Designing an antibody Fv against a bacterial DUF4926 domain protein

The starting design is an antibody Fv whose heavy and light loops sit against strands and a glycine-rich loop of the target, a bacterial DUF4926 domain-containing protein. All structures and binding effects described here are inferred by computation, and none has been measured.

Target sequence: MSIKEHDCVVLTADLPKEGLKAGDVGTVVHIHGGGVAYEIEFMTFAGKTIAVATVEASDVRPVGERDVSHVRELASAFAGSRCSF

Starting design: VH: QVQLVQSGAEVKKPGASVKVSCKASGYTFTNSDIHWVRQAPGQGLEWMGTIYPGSGNTNYAQKFQGRVSMTRDTSTSTVYMELSSLRYEDTAVYYCARDKTGYDSDGTYIDYPAFAYWGQGTLVTVSS VL: QSVLTQPASVSGSPGQSITISCTGTSSDVRYLNFLSWYQQHPGKAPKLMIYEASKRPSGVSSRFSGSKSGNTASLTISGLQAEDEADYYCFSYLSVKSQVFGGGTKLTVL

Structure prediction before any mutation:
Amino acid sequence: MSIKEHDCVVLTADLPKEGLKAGDVGTVVHIHGGGVAYEIEFMTFAGKTIAVATVEASDVRPVGERDVSHVRELASAFAGSRCSF
Amino acid sequence: QVQLVQSGAEVKKPGASVKVSCKASGYTFTNSDIHWVRQAPGQGLEWMGTIYPGSGNTNYAQKFQGRVSMTRDTSTSTVYMELSSLRYEDTAVYYCARDKTGYDSDGTYIDYPAFAYWGQGTLVTVSS
Amino acid sequence: QSVLTQPASVSGSPGQSITISCTGTSSDVRYLNFLSWYQQHPGKAPKLMIYEASKRPSGVSSRFSGSKSGNTASLTISGLQAEDEADYYCFSYLSVKSQVFGGGTKLTVL
Repeated sequence: MSIKEHDCVVLTADLPKEGLKAGDVGTVVHIHGGGVAYEIEFMTFAGKTIAVATVEASDVRPVGERDVSHVRELASAFAGSRCSF
Repeated sequence: QVQLVQSGAEVKKPGASVKVSCKASGYTFTNSDIHWVRQAPGQGLEWMGTIYPGSGNTNYAQKFQGRVSMTRDTSTSTVYMELSSLRYEDTAVYYCARDKTGYDSDGTYIDYPAFAYWGQGTLVTVSS
Repeated sequence: QSVLTQPASVSGSPGQSITISCTGTSSDVRYLNFLSWYQQHPGKAPKLMIYEASKRPSGVSSRFSGSKSGNTASLTISGLQAEDEADYYCFSYLSVKSQVFGGGTKLTVL
């Protein structure tokens, strides 16, 4: 409800097309229609953008005071391949 | 200030495609949604879809899914709406409109939570 | 998806107040928080009159006001004038893919 541009938000649903999972954290870069959806940038800790996705408000929540950071390693796109920048 | 200037009227045959342009000026192009809305003669307004020029992401009304394509060119601050497999009932005035709530790139709050700015409209006529 | 229902026409005399309704079919009334009203004169693009159900943009006369109750939004025009004769549309959305205009209301000033 009070999500603003530049807030960190947590996915509450998977985004399979983007290879993202519930629990992944992103940054709001744009608000659609006064808060019906958000444009969210998801990045690795190394600073590489994974995706910029449009996410319905019902599929995100603000980062809470009880959230603890941890890491999820992205699945390889190809056997033996590495992401390039 | 804020302007949305659309391409000129088009006459097309059934089965053809049309591509309408909407050039934006007077604001940071990549910070606002652009919507496409059409109006058939004597009829009401019909929302077709939206594009966010910052990412290029689009969302289309179900009725137009598969026939509409919205794109943008950030170097010219222009969005495009292409409608394919045209039918007689696609005869309409096509509008682009700006919608934005949030902060501009210079930190100024933009309070346009709905369509405050519209293009002049583009008449597309489908006739044999 | 929700359909927004408006009366096809309303009429009033100069100086009177009139109200145009916009009623959704959804039990989820959150769409009213994003509802906007547009005025359209013949041959012209629509003009935003009310946003977020009740807020008036700069440059819109205070004769125009918006309200909501239950699943219905209302546009009220007080002190009706000849130039208010136009088509009026409500618009709202529940999701980025579920955005819709009402069918429109022709206001006639007698």

Numbering is sequential along each chain. Binder residues are marked heavy or light, and unmarked residues belong to the target.

Heavy D33 hydrogen bonds to H30 and H32, and the ring of heavy Y52 lies against both histidines and E39. Heavy S55 and heavy N57 hydrogen bond to E39, while heavy K100 forms a salt bridge with E5. Light F34 and light Y93 cover the stretch from G33 to V36, and light V96 rests on A37 and T54, its backbone bonding to E56. Each trial is compared with the parent sequence, meaning the best design up to that point.

Trial 1 combines heavy D33N, heavy K100Y, light S95Y and light V96I. The predicted outcome for engagement of the target is a large loss. The variant cannot be placed reliably, so only the old contacts offer clues. The heavy swaps remove the charge facing H30 and H32 and the lysine paired with E5, while the light swaps add bulk near V36 and E56. Any of these could contribute.

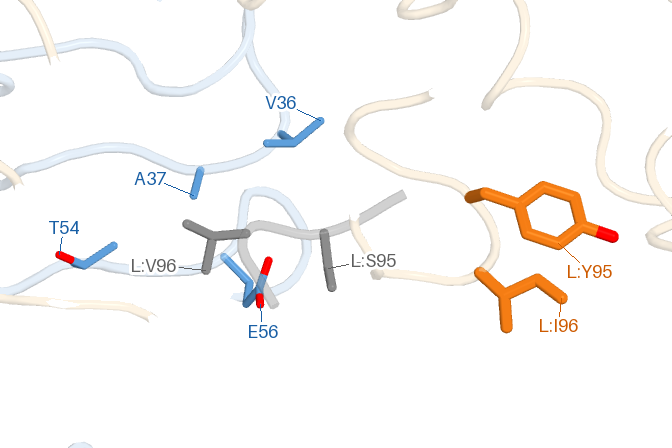
Light V96I and light S95Y, overlaid on the parent's pose near V36, A37, T54 and E56, with old side chains gray, new ones orange and target residues blue. Only one of the repeated predictions is pictured each time, with dashes for its possible hydrogen bonds; the text goes by what most predictions agree on, which may be fewer bonds.

Trial 2 makes heavy S32K, heavy Y52N, light F34W and light S95T. With these in place, predicted binding falls sharply, and no dependable pose emerges. Asparagine probably cannot cover H30, H32 and E39 as the tyrosine does, and tryptophan needs more room beside G34 and V36. The two serines only graze the target, but no swap can be singled out.

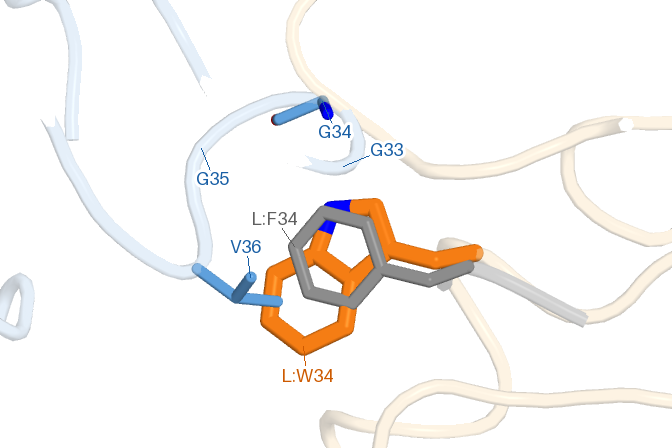
Light F34W, overlaid on the parent's pose beside G33, G34, G35 and V36.

Trial 3 brings together heavy Y52V, heavy S55L, heavy Y103S and light S95F. The set likely disfavors complex formation strongly, leaving the binder's position uncertain. Valine gives up the ring that lies on the histidines, and leucine cannot supply serine's hydrogen bond to E39. Those losses seem more serious than changes at heavy Y103 and light S95, which only skim the surface.

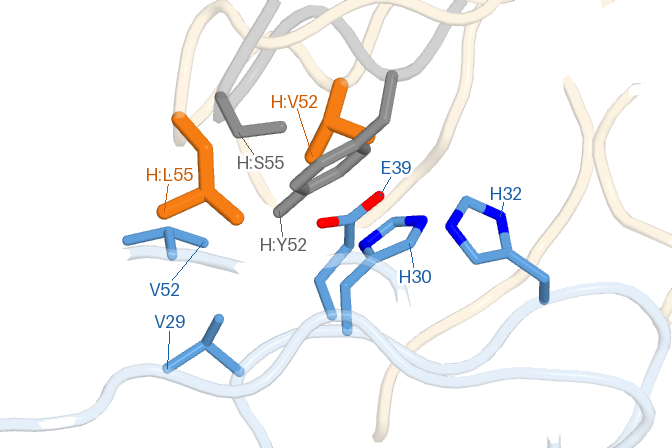
Heavy Y52V and heavy S55L near H30, H32, E39 and V52.

Trial 4 is light F34L alone. Of the two, the parent sequence and the variant, the better predicted binder is the variant. Phenylalanine in this CDR-L1 position lies against G34 and V36, whereas leucine keeps only G34 as a close contact. Meanwhile light V96 settles against E56. The smaller side chain may let the neighboring CDR-L3 seat more closely in this design. The swap is carried forward.

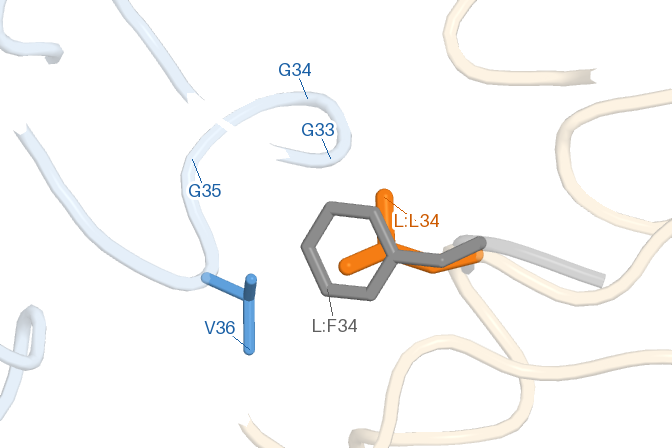
Light F34L beside G33, G34, G35 and V36.

Trial 5 pairs heavy D33T with light S95A. The computed outcome is a large loss, with no trustworthy model of the complex. Threonine lacks the carboxylate that hydrogen bonds to H30 and H32, and light S95 has little contact to lose. Since the earlier variant with heavy D33N also fares badly, the acid itself may matter, although neither trial isolates it.

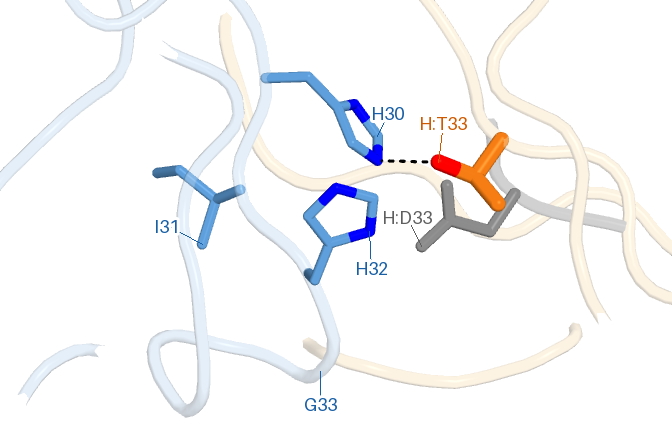
Heavy D33T near H30, I31, H32 and G33.

Trial 6 makes heavy N57I, heavy D99S, heavy P113H and light V96E. With these swaps, modelled binding drops steeply and the pose is unresolved. Isoleucine has no polar group to replace the asparagine's bonds to E39 and the backbone of V52. The new light-chain glutamate would put negative charge beside E56, and histidine is a larger, more polar neighbor for G34 than proline. Their separate costs are unknown.

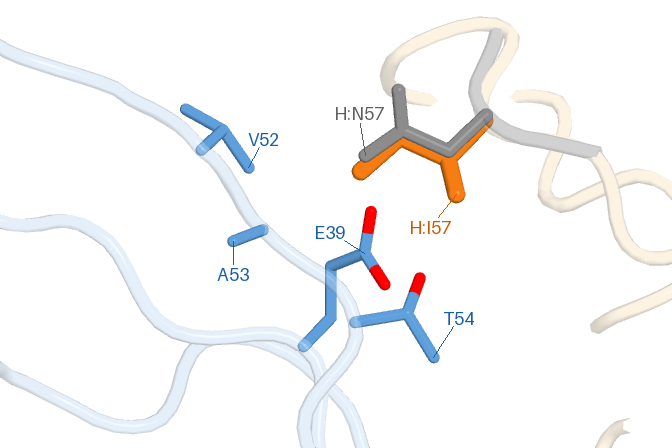
Heavy N57I, overlaid on the parent's pose near E39, V52, A53 and T54.

Trial 7 combines heavy N57L, heavy T101S, light L34V and light Y93W. Together they likely weigh heavily against complex formation, and no convincing pose is found. Leucine again removes the amide that links E39 and V52. The other swaps shrink the side chains touching I31 and G34 and enlarge the ring over G33 and V36, so several parts of the interface are disturbed at once.

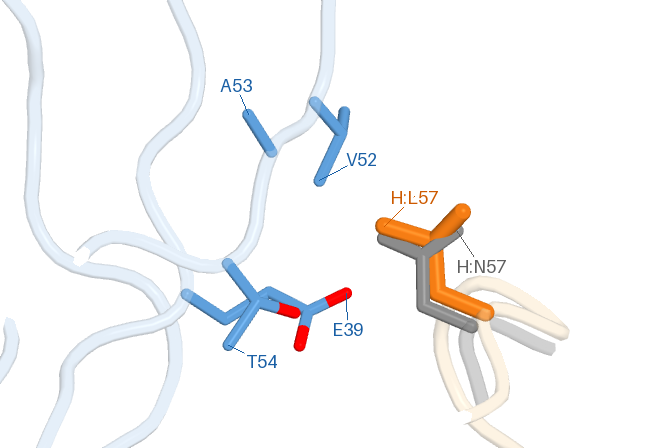
Heavy N57L near E39, V52, A53 and T54.

Trial 8 pairs heavy Y52V with light S95G. The parent sequence is by far the better predicted binder, and the variant's placement remains unclear. A short, branched valine probably cannot span H30, H32 and E39. Glycine could also loosen CDR-L3, so the tyrosine's loss is a plausible cause but an unproven one.

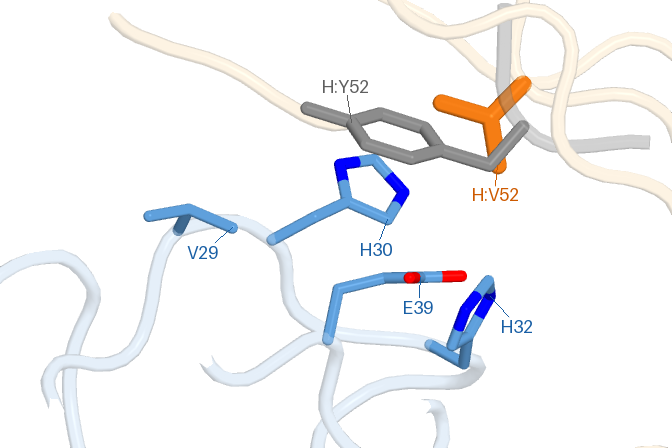
Heavy Y52V near V29, H30, H32 and E39.

Trial 9 makes heavy D99L and heavy P113L, both in CDR-H3. The predicted outcome is an improvement. Heavy L99 only brushes G33, as the aspartate does, while heavy L113 lies against G33 in place of the proline's contact with G34. The pose shifts: heavy D104 gains a salt bridge with K4, heavy D111 bonds to G34 backbone to backbone, and light Y93 hydrogen bonds to E56. In exchange, close packing is lost between heavy D33 and H30, light Y93 and G33, and light V96 and A37.

Glycine leaves its backbone exposed, which may suit a nonpolar neighbor, and replacing proline may free CDR-H3 to rearrange. The credit belongs to the pair, and both swaps are kept.

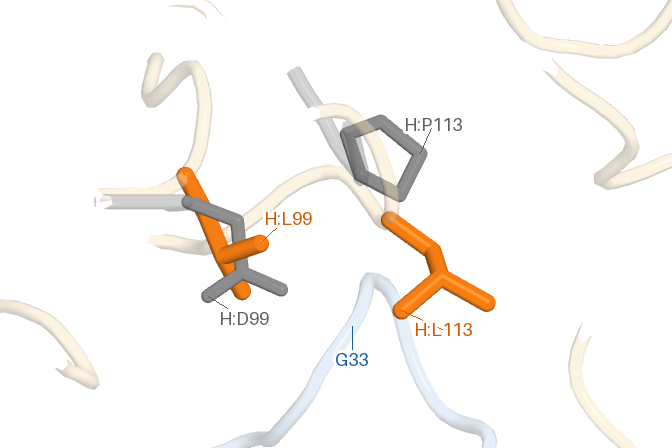
Heavy P113L and heavy D99L near G33, with the old binder overlaid on the new pose.

Trial 10 makes light V29P and light L34F. With both in place, predicted binding stays about level. Light position 29 has no lasting contact in either form. In the shifted pose, light L34 only grazes V36, and the restored phenylalanine lies against G35 and V36 without a net benefit. Leucine's earlier advantage may depend on the pose, or the proline may mask a difference. The parent sequence is retained.

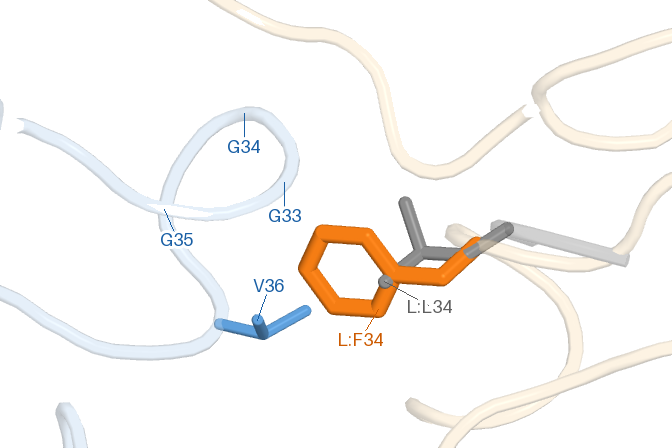
Light L34F beside G33, G34, G35 and V36.

Trial 11 combines heavy N57L, heavy L99F, heavy I110V and heavy L113E. These likely disfavor complex formation by a wide margin, and the variant has no well-defined pose. The asparagine's bonds to E39 and V52 are forfeited once more, and a charged group replaces the leucine against G33. Heavy L99 and heavy I110 have only marginal contacts, though swapping them could alter the loop's shape.

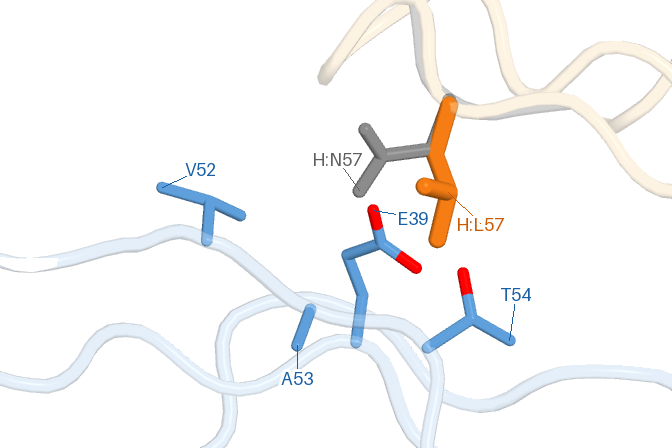
Heavy N57L, overlaid on the parent's pose near E39, V52, A53 and T54.

Trial 12 pairs heavy S32H with heavy N59Y. Of the two designs, the parent sequence is expected to bind better. Heavy position 32 stays at the fringe of H30. Where heavy N59 only skims T54, tyrosine presses against it and hydrogen bonds to its backbone. The variant thus adds contact yet does worse, which the contacts do not explain.

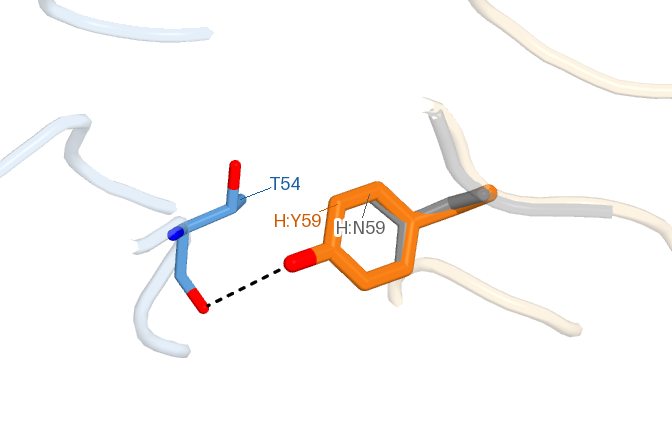
Heavy N59Y beside T54.

Trial 13 makes heavy S32H, heavy T58A, heavy T108D and light N33D. The computed outcome for engagement of the target is an improvement. Heavy T108 lies against E5, whereas the new aspartate meets K4 and forms a salt bridge, adding negative charge around a lysine already paired with heavy D104. Elsewhere, heavy N59 gains a hydrogen bond to T54, and light V96 gains packing against that residue.

Heavy H32 still only grazes H30, and heavy position 58 and light position 33 make no persistent contact before or after. The salt bridge is the most direct explanation, but it is not tested alone. All four swaps enter the parent sequence.

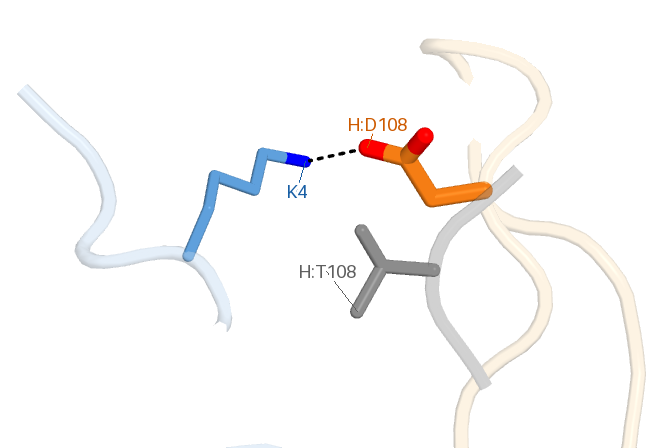
Heavy T108D beside K4, with the old binder overlaid on the new pose.

Trial 14 pairs heavy D111E with light S95T. With these swaps, modelled binding is essentially unchanged. Glutamate keeps the backbone bond to G34, which needs no particular side chain, and reaches far enough to hydrogen bond to H30. The added bond may be offset by the cost of ordering a longer side chain. Threonine, like serine, just brushes E56. Neither swap is kept.

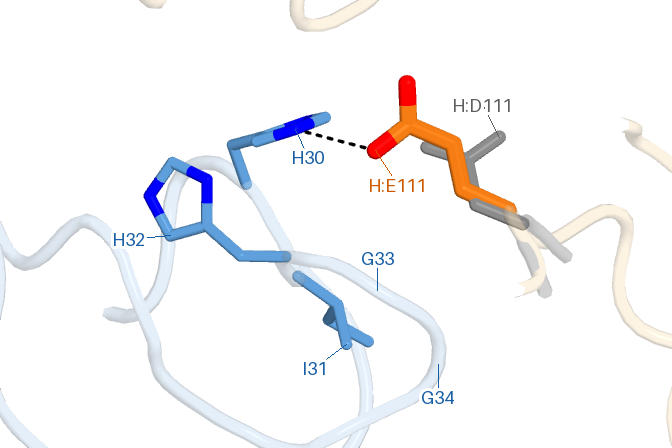
Heavy D111E near H30, I31, H32, G33 and G34.

Trial 15 makes heavy Y52S and heavy D104Q. The pair likely disfavors complex formation strongly. Serine scarcely reaches H30, H32 and E39, and neutral glutamine loses the salt bridge with K4 without finding another partner. Heavy S55 also loses its packing against E39, and heavy L113 its packing against G33. New contacts from heavy N59 to T54 and heavy I110 to G34 do not compensate. Both the ring and the charge plausibly matter, in unknown proportions.

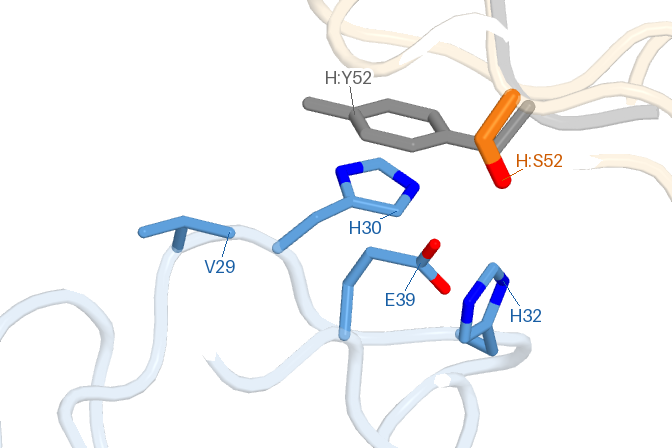
Heavy Y52S near V29, H30, H32 and E39.

Trial 16 is heavy L113R alone. Between the parent sequence and the variant, the parent is much the better predicted binder, and the variant cannot be positioned with confidence. This loss can be assigned to a single swap. Leucine rests against G33, where a long, charged arginine probably lacks room or a partner. Histidine and glutamate at this position also appear only in much poorer variants, consistent with a preference for nonpolar side chains.

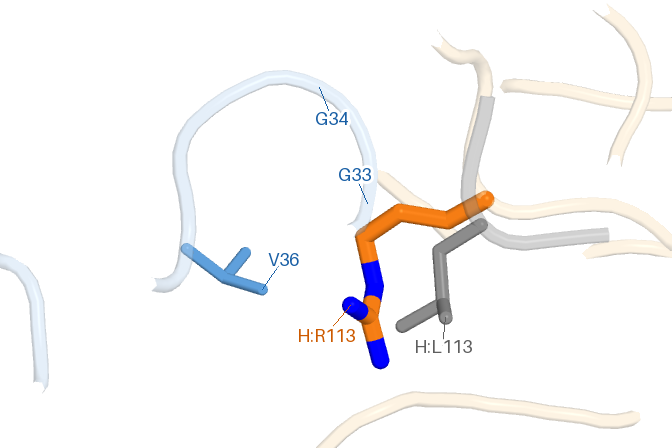
Heavy L113R near G33, G34 and V36.

The best design overall comes from trial 13. It carries heavy S32H, heavy T58A, heavy D99L, heavy T108D, heavy P113L, light N33D and light F34L. It is predicted to bind far better than the starting design, and its modelled interface is a confident one.

Final design: VH: QVQLVQSGAEVKKPGASVKVSCKASGYTFTNHDIHWVRQAPGQGLEWMGTIYPGSGNANYAQKFQGRVSMTRDTSTSTVYMELSSLRYEDTAVYYCARLKTGYDSDGDYIDYLAFAYWGQGTLVTVSS VL: QSVLTQPASVSGSPGQSITISCTGTSSDVRYLDLLSWYQQHPGKAPKLMIYEASKRPSGVSSRFSGSKSGNTASLTISGLQAEDEADYYCFSYLSVKSQVFGGGTKLTVL

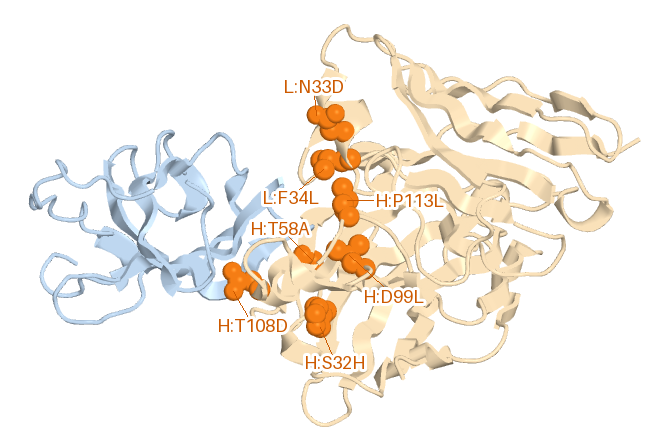
The whole final complex, with the target pale blue, the binder pale orange and side chains that differ from the start shown as orange spheres.

For this target, the predictions favor an acid at heavy 33 to bond with H30 and H32, a broad tyrosine ring at heavy 52, and small polar hydrogen bond donors at heavy 55 and 57 facing E39. Much of that evidence comes from combined swaps. They also favor acids around K4, supplied by heavy D104, D106 and D108, and a nonpolar leucine at heavy 113 against G33, with the backbone of heavy D111 bonding to G34. Heavy N59, light Y93 and light V96 complete the interface around V36, T54 and E56. Leucine serves at light 34, although its edge over phenylalanine depends on context.

The predictions argue against shrinking heavy Y52, replacing the donors near E39 with hydrophobic residues, removing the acids facing the histidines or K4, and placing charge at heavy 113. Added contact alone, as with heavy N59Y or heavy D111E, is no assurance of better predicted binding. Light K97 remains close to the like-charged K17, a possible repulsion that no trial tests.